# Mutating an antibody Fv against an HNH endonuclease family protein

The target, an HNH endonuclease family protein from Enterobacteriaceae: MPFDSVINQINQHADNSGFIAALDEDLYEPRPNQVNLIKAILLRLDMEQQDESVIKTYTGRITIEHILPQALVNEYWINRFQPQEHVYWLHKIGNLTLISGSKNSEAQHYDFIKKKSIYEKLNSKSSFDLTKDVCNSSEWGLAELKMRHEKNENAIEEALVGLTYLKSSTRNNVAVELSKS

The starting Fv, with heavy and light chains each numbered sequentially: VH: DVQLQESGPSLVKPSQTLSLTCSVTGDSRKLIELSWIRKFPGNRLEYMGYVNIFGGADYNPSLKSRISITRDTSKNQYYLDLNSVTTEDTATYYCANQKRGYWGQGTLVTVSA VL: DIVLTQSPATLSVTPGNSVSLSCRASQSVEYFLHWYQQKSHESPRLLIKAILLLMSGIPSRFSGSGSGTDFTLSINSVETEDFGMYFCQQSDDDTDTFGGGTKLEIK

A model of the two together, with the target as the first chain:
């Protein structure tokens, strides 16, 4: 689905309080057609991190990253999240970010320190402000995740209330590359 | 909490269109992803397709030529249309929000002359 | 389509004993493997999401394990309310598929 089509769908729901409440539901799912919609939402959030008129061009493969990993096997995460907290937050917009490059299944289990090192390396080539913000934290636990979740919901709500996305050319010429697999 | 209820005919003739409605009640402020799943005689479950929170639908390839899943957000209702049914479409039909594990009660539809 | 093979087809157990139900996938489904319970004349009930994540309101005697292609649902100290059908389901691809089910019945 082209990026402009996804943006039009988001704008069509701009005044629907049901849409904002639905974003508080689990956002991530692995189905390829839905992954592109999730990427478009996260790209929209990335654009909201800028205070100034900036036109970003995204090239190459873009991958959705879970900060708190799907498998709760590393002691770093086990010590910071109870099982119910893991189930509740895993797929929430506060736990999702973007990275450049292909999905790395080995990296999914890394603790936050190692994940942060990887994010910084990837951002040196294709910058996501959304991910750069994650790297400003020294650790990642429930408090950090909740704070990011509220920040991301507020940023989307502000974008939708503004209804000016199509009127502002400074934030909206992003081409979204579909992820193959 | 969200509650789901299927409704529609219990008997459909071969070659006709099977039309079912899923009514969603409870927290009506929320848009949900809504799937249709059917259970054949002999306990085999088949995913049919779903509609996402934006209204876009995606279908099981085996049904893609004859299925339509739509919604009406003003009524908080979701619809299944299955064209050109045969006796092989006899099943209990469920609507579900799979992310939260909410399922309707199911409705048995028999396709018979 | 990804085929999920459940075994055994039927499992007879005396209440109080523990059981394990198997689900094997024809290819890796990563963490997108889920478990459902369906009692007679009821709709399916999601027990476990993403291999091991116990849903709210599900007793702690249920647990899930496995990875990749081999998955297990365990019930520690089976209670009479646990009898019924159990299905695994994968959501790793555009087309969800379900296993054929395991019937848990009283011995």
């Amino acid at each position: 689905m082209p990026f402009d089509s996804v943006i039009n769908q988001i704008n069509q729901h701009a005044d629907n309080s049901g849409f904002i409440a639905a974003l508080d539901e689990d956002l991530y799912e692995p189905r390829p057609n839905q992954v592109n919609l999730i990427k478009a939402i996260l790209l929209r959030l990335d654009m909201e991190q800028q205070d100034e008129s900036v036109i970003k061009t995204y090239t190459g493969r873009i991958t959705i990253e879970h900060i708190l990993p799907q498998a709760l096997v590393n002691e770093y995460w086990i010590n910071r999240f109870q099982p119910q907290e893991h189930v509740y937050w895993l797929h929430k917009i506060g736990n999702l970010t973007l990275i450049s490059g292909s999905k790395n299944s080995e990296a999914q289990h890394y603790d936050f320190i190692k994940k942060k090192s990887i994010y910084e390396k990837l951002n040196s080539k294709s910058s996501f402000d959304l991910t750069k913000d994650v790297c400003n934290s020294s650790e990642w636990g429930l408090a950090e995740l909740k704070m990011r979740h509220e920040k991301n919901e507020n940023a989307i709500e502000e974008a939708l209330v503004g209804l000016t996305y199509l009127k502002s050319s400074t934030r909206n010429n992003v081409a979204v590359e579909l992820s193959k697999s | 909490d969200v509650q789901l209820q299927e409704s529609g005919p219990s008997l459909v003739k071969p070659s006709q269109t099977l039309s079912l409605t899923c009514s969603v009640t409870g927290d009506s402020r929320k848009l949900i992803e809504l799937s249709w799943i059917r259970k054949f005689p002999g306990n085999r479950l088949e995913y049919m397709g779903y509609v996402n929170i934006f209204g876009g639908a995606d279908y099981n390839p085996s049904l893609k030529s004859r299925i339509s899943i739509t919604r009406d957000t003003s009524k908080n209702q979701y619809y299944l249309d299955l064209n050109s049914v045969t006796t092989e479409d006899t099943a209990t039909y469920y609507c579900a929000n799979q992310k939260r594990g909410y399922w309707g009660q199911g409705t048995l539809v028999t396709v018979s002359a | 389509d990804i085929v999920l093979t459940q075994s055994p087809a039927t499992l007879s157990v005396t209440p109080g004993n523990s059981v394990s139900l198997s689900c094997r996938a024809s290819q890796s489904v990563e963490y997108f493997l889920h478990w459902y319970q369906q009692k007679s004349h009821e709709s399916p009930r999601l027990l476990i999401k993403a291999i091991l994540l116990l849903m709210s309101g599900i007793p702690s005697r249920f647990s899930g394990s496995g990875s990749g292609t081999d998955f297990t649902l365990s019930i520690n100290s089976v209670e009479t309310e646990d009898f019924g059908m159990y299905f695994c389901q994968q959501s790793d691809d555009d087309t969800d598929t379900f296993g054929g089910g395991t019937k848990l019945e009283i011995k």

All structures and changes in binding described here come from computation, not experiment.

## Light Y31K and L53F

Light Tyr31, in CDR-L1, becomes lysine, and light Leu53, in CDR-L2, becomes phenylalanine. The starting design, our first incumbent, has no dependable pose, so neither residue has an assignable partner.

Predicted binding strength for this mutant seems lower than for the incumbent. Its pose is also uncertain, leaving no contacts to explain the decline. Both mutations are dropped.

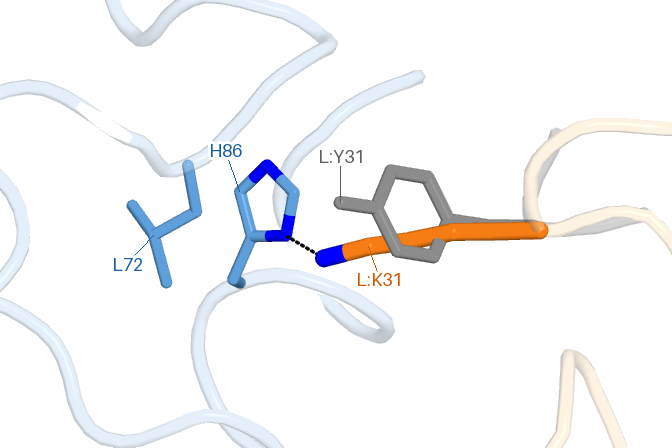
Light Y31K near target Leu72 and His86, with the old binder overlaid on the new pose; in close-ups the old side chain is gray, the new one orange and the target blue. These views use one predicted model apiece and draw its polar contacts as dashes; the text follows the consensus of the predictions, so the two can differ.

## Heavy E33D with light L53K, D94S and D96Y

This mutant shortens heavy Glu33 in CDR-H1, puts a positive charge at light 53, and neutralizes light Asp94 and Asp96 in CDR-L3. The original residues have no known contacts.

With these mutations, predicted binding weakens. The Fv still cannot be placed reliably, so the cause is unclear, and the incumbent stays.

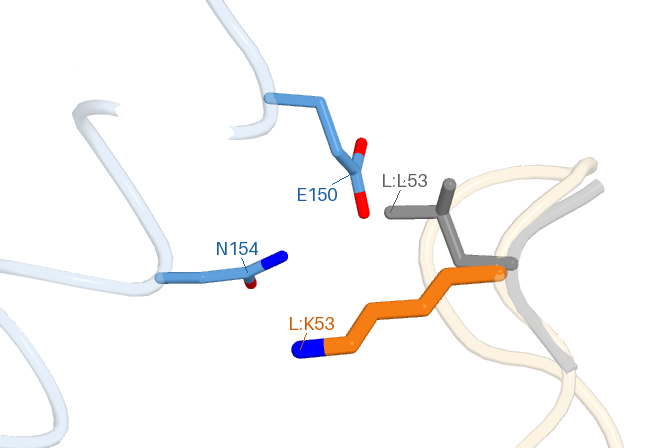
Light L53K near target Glu150 and Asn154, with the old binder overlaid on the new pose.

## Heavy Y50R and I53M

In CDR-H2, heavy Tyr50 becomes a charged arginine and heavy Ile53 a flexible methionine. What either originally touches is unknown.

It seems from the prediction that this mutant binds less strongly than the incumbent. No trustworthy pose emerges to show why, and neither mutation is kept.

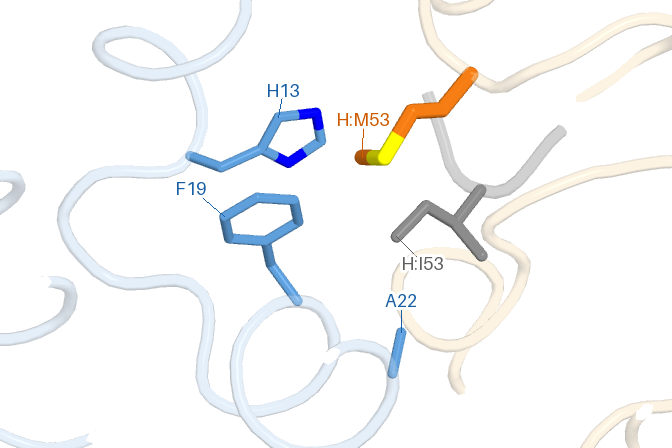
Heavy I53M with target His13, Phe19 and Ala22.

## Heavy I53R and light D96N

Heavy Ile53 now becomes arginine, while light Asp96 becomes its neutral amide. Again, neither has established partners.

The computed affinity, set against the incumbent, comes out behind. The binding mode remains unresolved and offers no explanation, so the starting sequence continues.

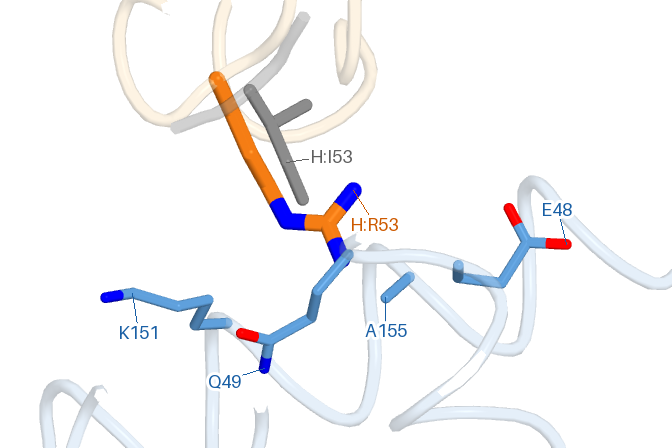
Heavy I53R near target Glu48, Gln49, Lys151 and Ala155, with the old binder overlaid on the new pose.

## Heavy K30F and G56L

Hydrophobic side chains replace heavy Lys30 in CDR-H1 and heavy Gly56 in CDR-H2, both so far without defined contacts.

Predicted binding strength seems higher than for the incumbent, and a credible pose appears. Heavy Phe30 grazes target Ser17 and Gly18, while heavy Leu56 rests against target Leu37. Added nonpolar surface plausibly helps the loops settle on these helices, though the two contributions cannot be separated. This mutant becomes the incumbent.

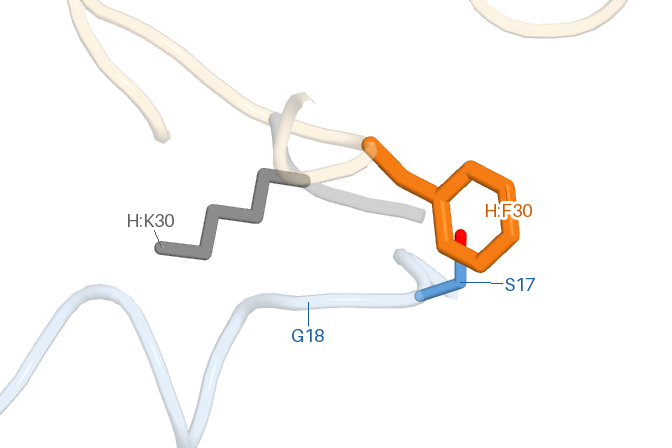
Heavy K30F beside target Ser17 and Gly18, with the old binder overlaid on the new pose.

## Heavy F30L, L31V, E33L and F54Y

In CDR-H1, heavy Phe30 brushes target Ser17 and Gly18, heavy Leu31 lies against target Gly18 and Phe19, and heavy Glu33 sits near the like charge of target Glu29. In CDR-H2, heavy Phe54 contacts target His13, Phe19 and Leu37, and forms a backbone hydrogen bond to that histidine. The mutations shrink the first two, neutralize the third and add a hydroxyl to the fourth.

With these changes, predicted binding weakens sharply, and the pose is no longer reliable. Smaller side chains and a hydroxyl in nonpolar surroundings may outweigh any relief of charge repulsion. All four are discarded.

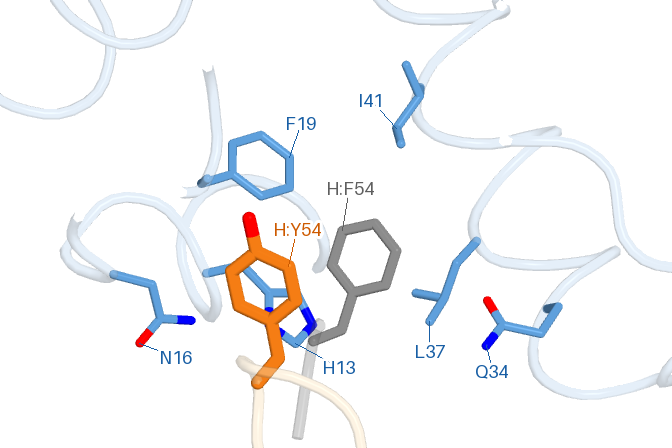
Heavy F54Y among target His13, Phe19, Leu37 and neighbors, with the mutant overlaid on the earlier design's pose.

## Heavy L56I and light E30K

Heavy Leu56, which touches target Leu37, becomes its isomer isoleucine. Light Glu30, in CDR-L1 and only just reaching target Gln70, reverses its charge.

It seems that the modelled mutant binds about as strongly as the incumbent. Heavy Ile56 keeps target Leu37 and reaches target Met1, heavy Leu31 gains target His13, and light Lys30 remains marginal. A conservative swap and a peripheral charge apparently matter little together. The incumbent is retained.

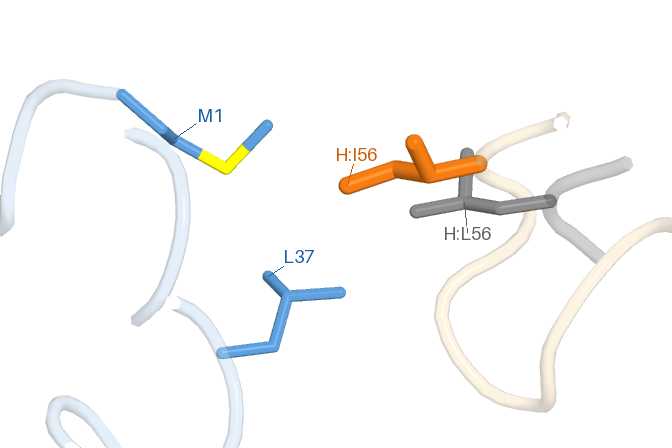
Heavy L56I with target Met1 and Leu37.

## Heavy I32L and A57S

Heavy Ile32, in CDR-H1, has no persistent contact and becomes leucine. Heavy Ala57, in CDR-H2, forms a backbone hydrogen bond to target Asn33 and becomes serine.

The predicted affinity comes out ahead of the incumbent's. Yet heavy Leu32 finds no lasting partner, and heavy Ser57 makes the same bond. The contacts do not explain the gain, which might arise within the loops themselves. Both mutations are carried forward.

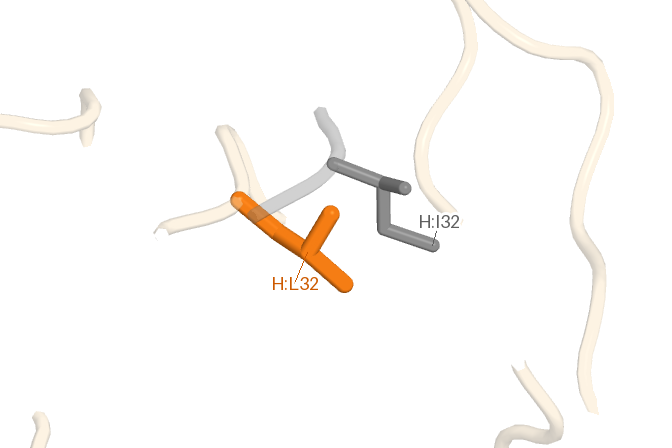
Heavy I32L, with no target residue close enough to be drawn.

## Heavy F54L with light D92G, D93S and D94K

Heavy Phe54 now lies against target Gln9, Ile10, Phe19 and Leu37. In CDR-L3, light Asp92 skims target Pro30, light Asp93 skims target Arg31, and light Asp94 leans on target Pro32. The mutations trade the ring for leucine and remove all three acids, adding a lysine.

Predicted binding strength seems far higher than for the incumbent. Heavy Leu54 sits against target Val6 and Leu37, and heavy Asn52 also reaches that leucine. The CDR-L3 contacts change little, with light Ser93 additionally brushing target Pro30. Framework residue light Lys49 approaches target Lys92, a potentially repulsive pairing.

Leucine may fit the helical surface better than a ring. Removing acids may also suit a target loop that carries Glu25, Asp26 and Glu29. Neither effect is isolated, and all four mutations enter the new incumbent.

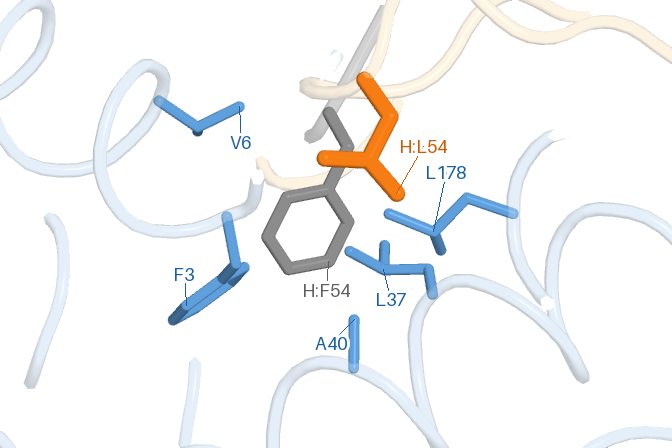
Heavy F54L among target Phe3, Val6, Leu37, Ala40 and Leu178, with the old binder overlaid on the new pose.

## Heavy L54Y and light A50G

Heavy Leu54, against target Val6 and Leu37, becomes tyrosine. Light Ala50, in CDR-L2 and in faint contact with target Val87, becomes glycine.

With this pair, predicted binding weakens greatly. Light Gly50 still skims target Val87, while heavy Tyr54 takes up phenylalanine's former partners, target Gln9, Ile10, Phe19 and Leu37. Heavy Phe30 loses its hold on target Ile10 and Phe19, and heavy Leu32 also loses that phenylalanine. New contacts of heavy Phe30 with target Ala21 and heavy Ile53 with target Phe19 apparently do not compensate.

A ring at heavy 54 may compete with CDR-H1 for the same patch, although the glycine could also loosen CDR-L2. The incumbent stands.

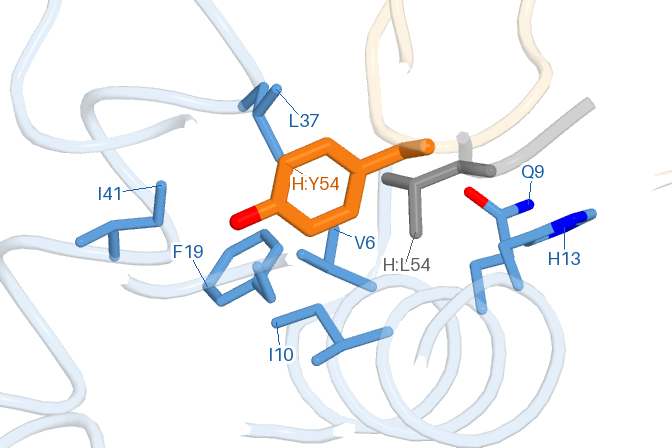
Heavy L54Y among target Gln9, Ile10, Phe19, Leu37 and neighbors, with the old binder overlaid on the new pose.

## Heavy Y50R and light L52D

Heavy Tyr50 lies against target Arg31 and Gln34 and hydrogen-bonds to the latter's backbone. Light Leu52, in CDR-L2, contacts target Gln84 and Val87. Both become charged.

It seems from the model that this mutant binds far less strongly than the incumbent, and its pose becomes uncertain. Arginine beside target Arg31 would invite repulsion, and aspartate against target Val87 would shed water without gaining a partner. Either could be responsible, and neither is kept.

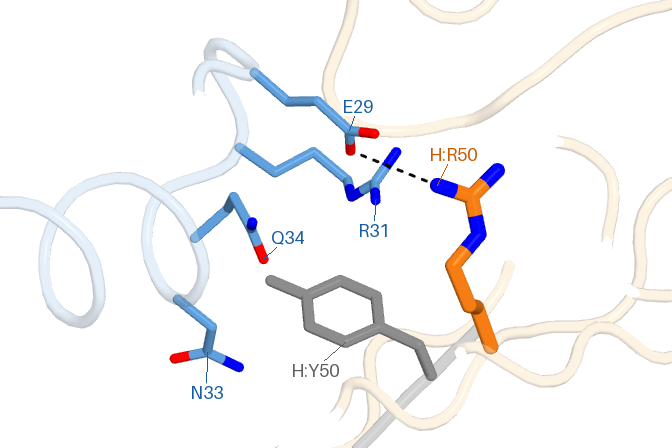
Heavy Y50R with target Glu29, Arg31, Asn33 and Gln34.

## Heavy L32M and S57N with light L53I and D96F

Heavy Leu32 contacts target Phe19 and Ala22, and heavy Ser57 has its backbone bond to target Asn33. Light Leu53 rests on target Val87 and Tyr88, while light Asp96 grazes target Arg31.

The computed affinity of the mutant comes out far behind the incumbent's. Heavy Asn57 and light Ile53 keep their partners, and light Phe96 lies against target Arg31. However, heavy Met32 has no stable contact, heavy Phe30 leaves target Ile10 and Phe19, and heavy Glu33 loses a hydrogen bond to target Gln34. Heavy Tyr50 gains a bond to that glutamine, and heavy Ile53 reaches target Phe19. Disengagement of CDR-H1 is a likely cost, and the set is rejected.

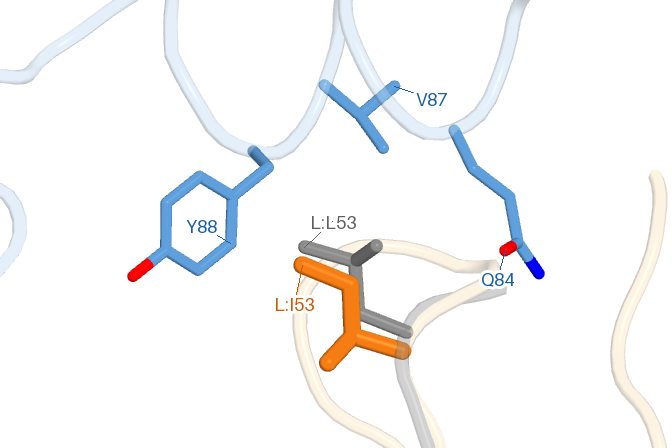
Light L53I with target Gln84, Val87 and Tyr88.

## Heavy F30R, S57A and R100K with light F32Y

Heavy Phe30 covers target Ile10, Gly18 and Phe19, and heavy Ser57 bonds through backbone to target Asn33. Heavy Arg100, in CDR-H3, forms a salt bridge with target Glu25. Light Phe32, in CDR-L1, contacts target Glu29, Pro30 and His91.

Predicted binding strength for the mutant seems far lower than for the incumbent, and the pose shifts. Heavy Arg30 and Lys100 both pair with target Glu25, and heavy Ala57 keeps the backbone bond. Light Tyr32 hydrogen-bonds to target His91 but leaves target Glu29 and Pro30. Heavy Leu31 gains target Asn16, Gly18 and Phe19, while heavy Leu32 loses its partners and heavy Tyr50 its bond to the target Gln34 backbone.

An exposed salt bridge probably makes a poor substitute for buried hydrophobic surface. None of these mutations is retained.

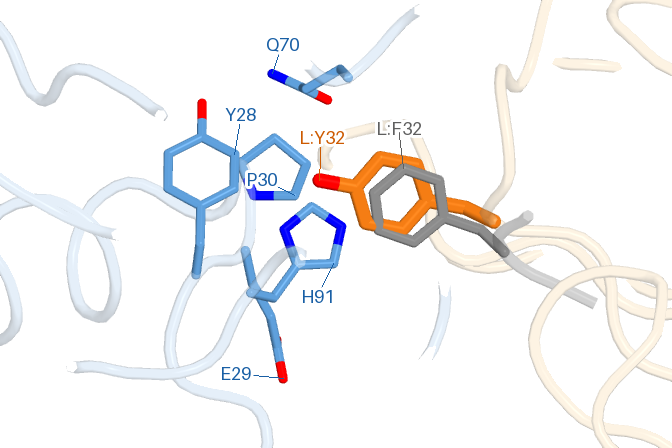
Light F32Y with target Tyr28, Glu29, Pro30, Gln70 and His91.

## Heavy S57A and light L53I

This pair removes the hydroxyl from heavy Ser57, beside target Asn33, and moves the branch point of light Leu53, which touches target Val87 and Tyr88.

With these mutations, predicted binding weakens markedly, and the Fv shifts. The backbone bond survives, but light Ile53 loses target Tyr88. Heavy Phe30 releases target Ile10 and Phe19, and heavy Leu32 also releases that phenylalanine. Instead, heavy Ile53 meets target Phe19 and Ala22, and heavy Leu54 meets target Ile10. Small changes may therefore reposition the whole Fv, though which one does so is unresolved. Both are dropped.

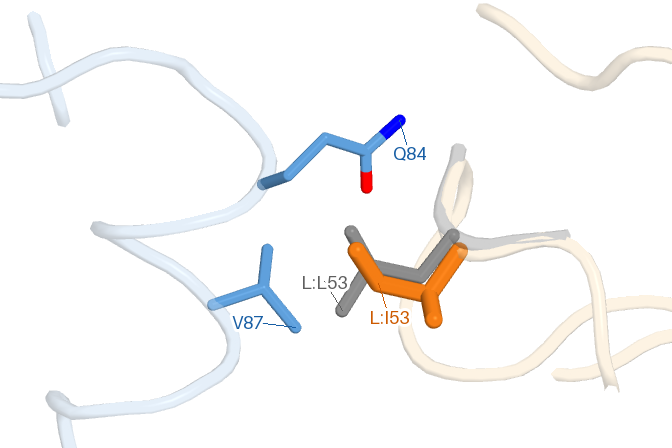
Light L53I with target Gln84 and Val87, with the old binder overlaid on the new pose.

## The final design

The best design carries heavy K30F, I32L, F54L, G56L and A57S with light D92G, D93S and D94K. Its modelled interface is well defined, and it is predicted to bind far more strongly than the starting Fv.

Its sequence: VH: DVQLQESGPSLVKPSQTLSLTCSVTGDSRFLLELSWIRKFPGNRLEYMGYVNILGLSDYNPSLKSRISITRDTSKNQYYLDLNSVTTEDTATYYCANQKRGYWGQGTLVTVSA VL: DIVLTQSPATLSVTPGNSVSLSCRASQSVEYFLHWYQQKSHESPRLLIKAILLLMSGIPSRFSGSGSGTDFTLSINSVETEDFGMYFCQQSGSKTDTFGGGTKLEIK

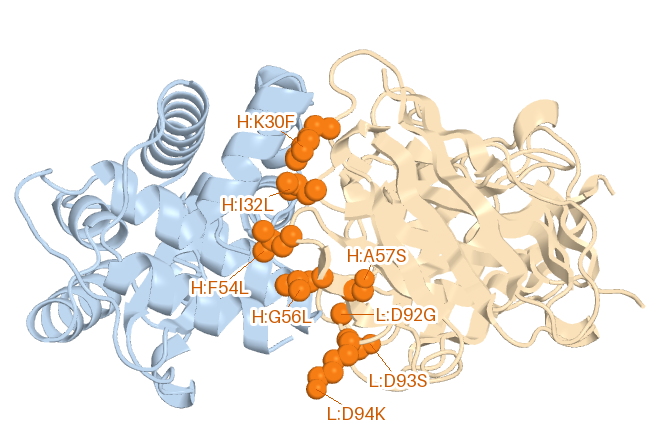
The whole final complex, with the target pale blue, the binder pale orange and side chains that differ from the start as orange spheres.

## What the target wants from a binder

The predictions favor hydrophobic cover for the target's helices. Heavy Phe30 and Leu32 share target Phe19, and heavy Ile53 and Leu54 meet target Val6 and Leu37. Light Tyr31, Leu52 and Leu53 gather around target Val87, with light Phe32 against target Pro30 and His91.

Between these patches, the models favor polar partners. Heavy Glu33 forms a salt bridge with target Arg31, to which framework heavy Tyr47 hydrogen-bonds. Heavy Tyr50, Asn52, Ser57 and Asp58 form a hydrogen-bond network with target Asn33 and Gln34. The acidic target loop takes positive side chains: heavy Arg100 for target Glu25, light Lys49 for target Asp26, and heavy Lys99 for target Glu29.

Because every mutant combines mutations, the cautions apply to single positions only tentatively. The predictions disfavor a ring at heavy 54, an acidic run at light 92 to 94, and charges at heavy 30, heavy 50 or light 52. They also favor keeping serine at heavy 57 and leucine at light 53. Above all, they argue against changes that pull heavy Phe30 and Leu32 away from target Phe19, even when new contacts form elsewhere.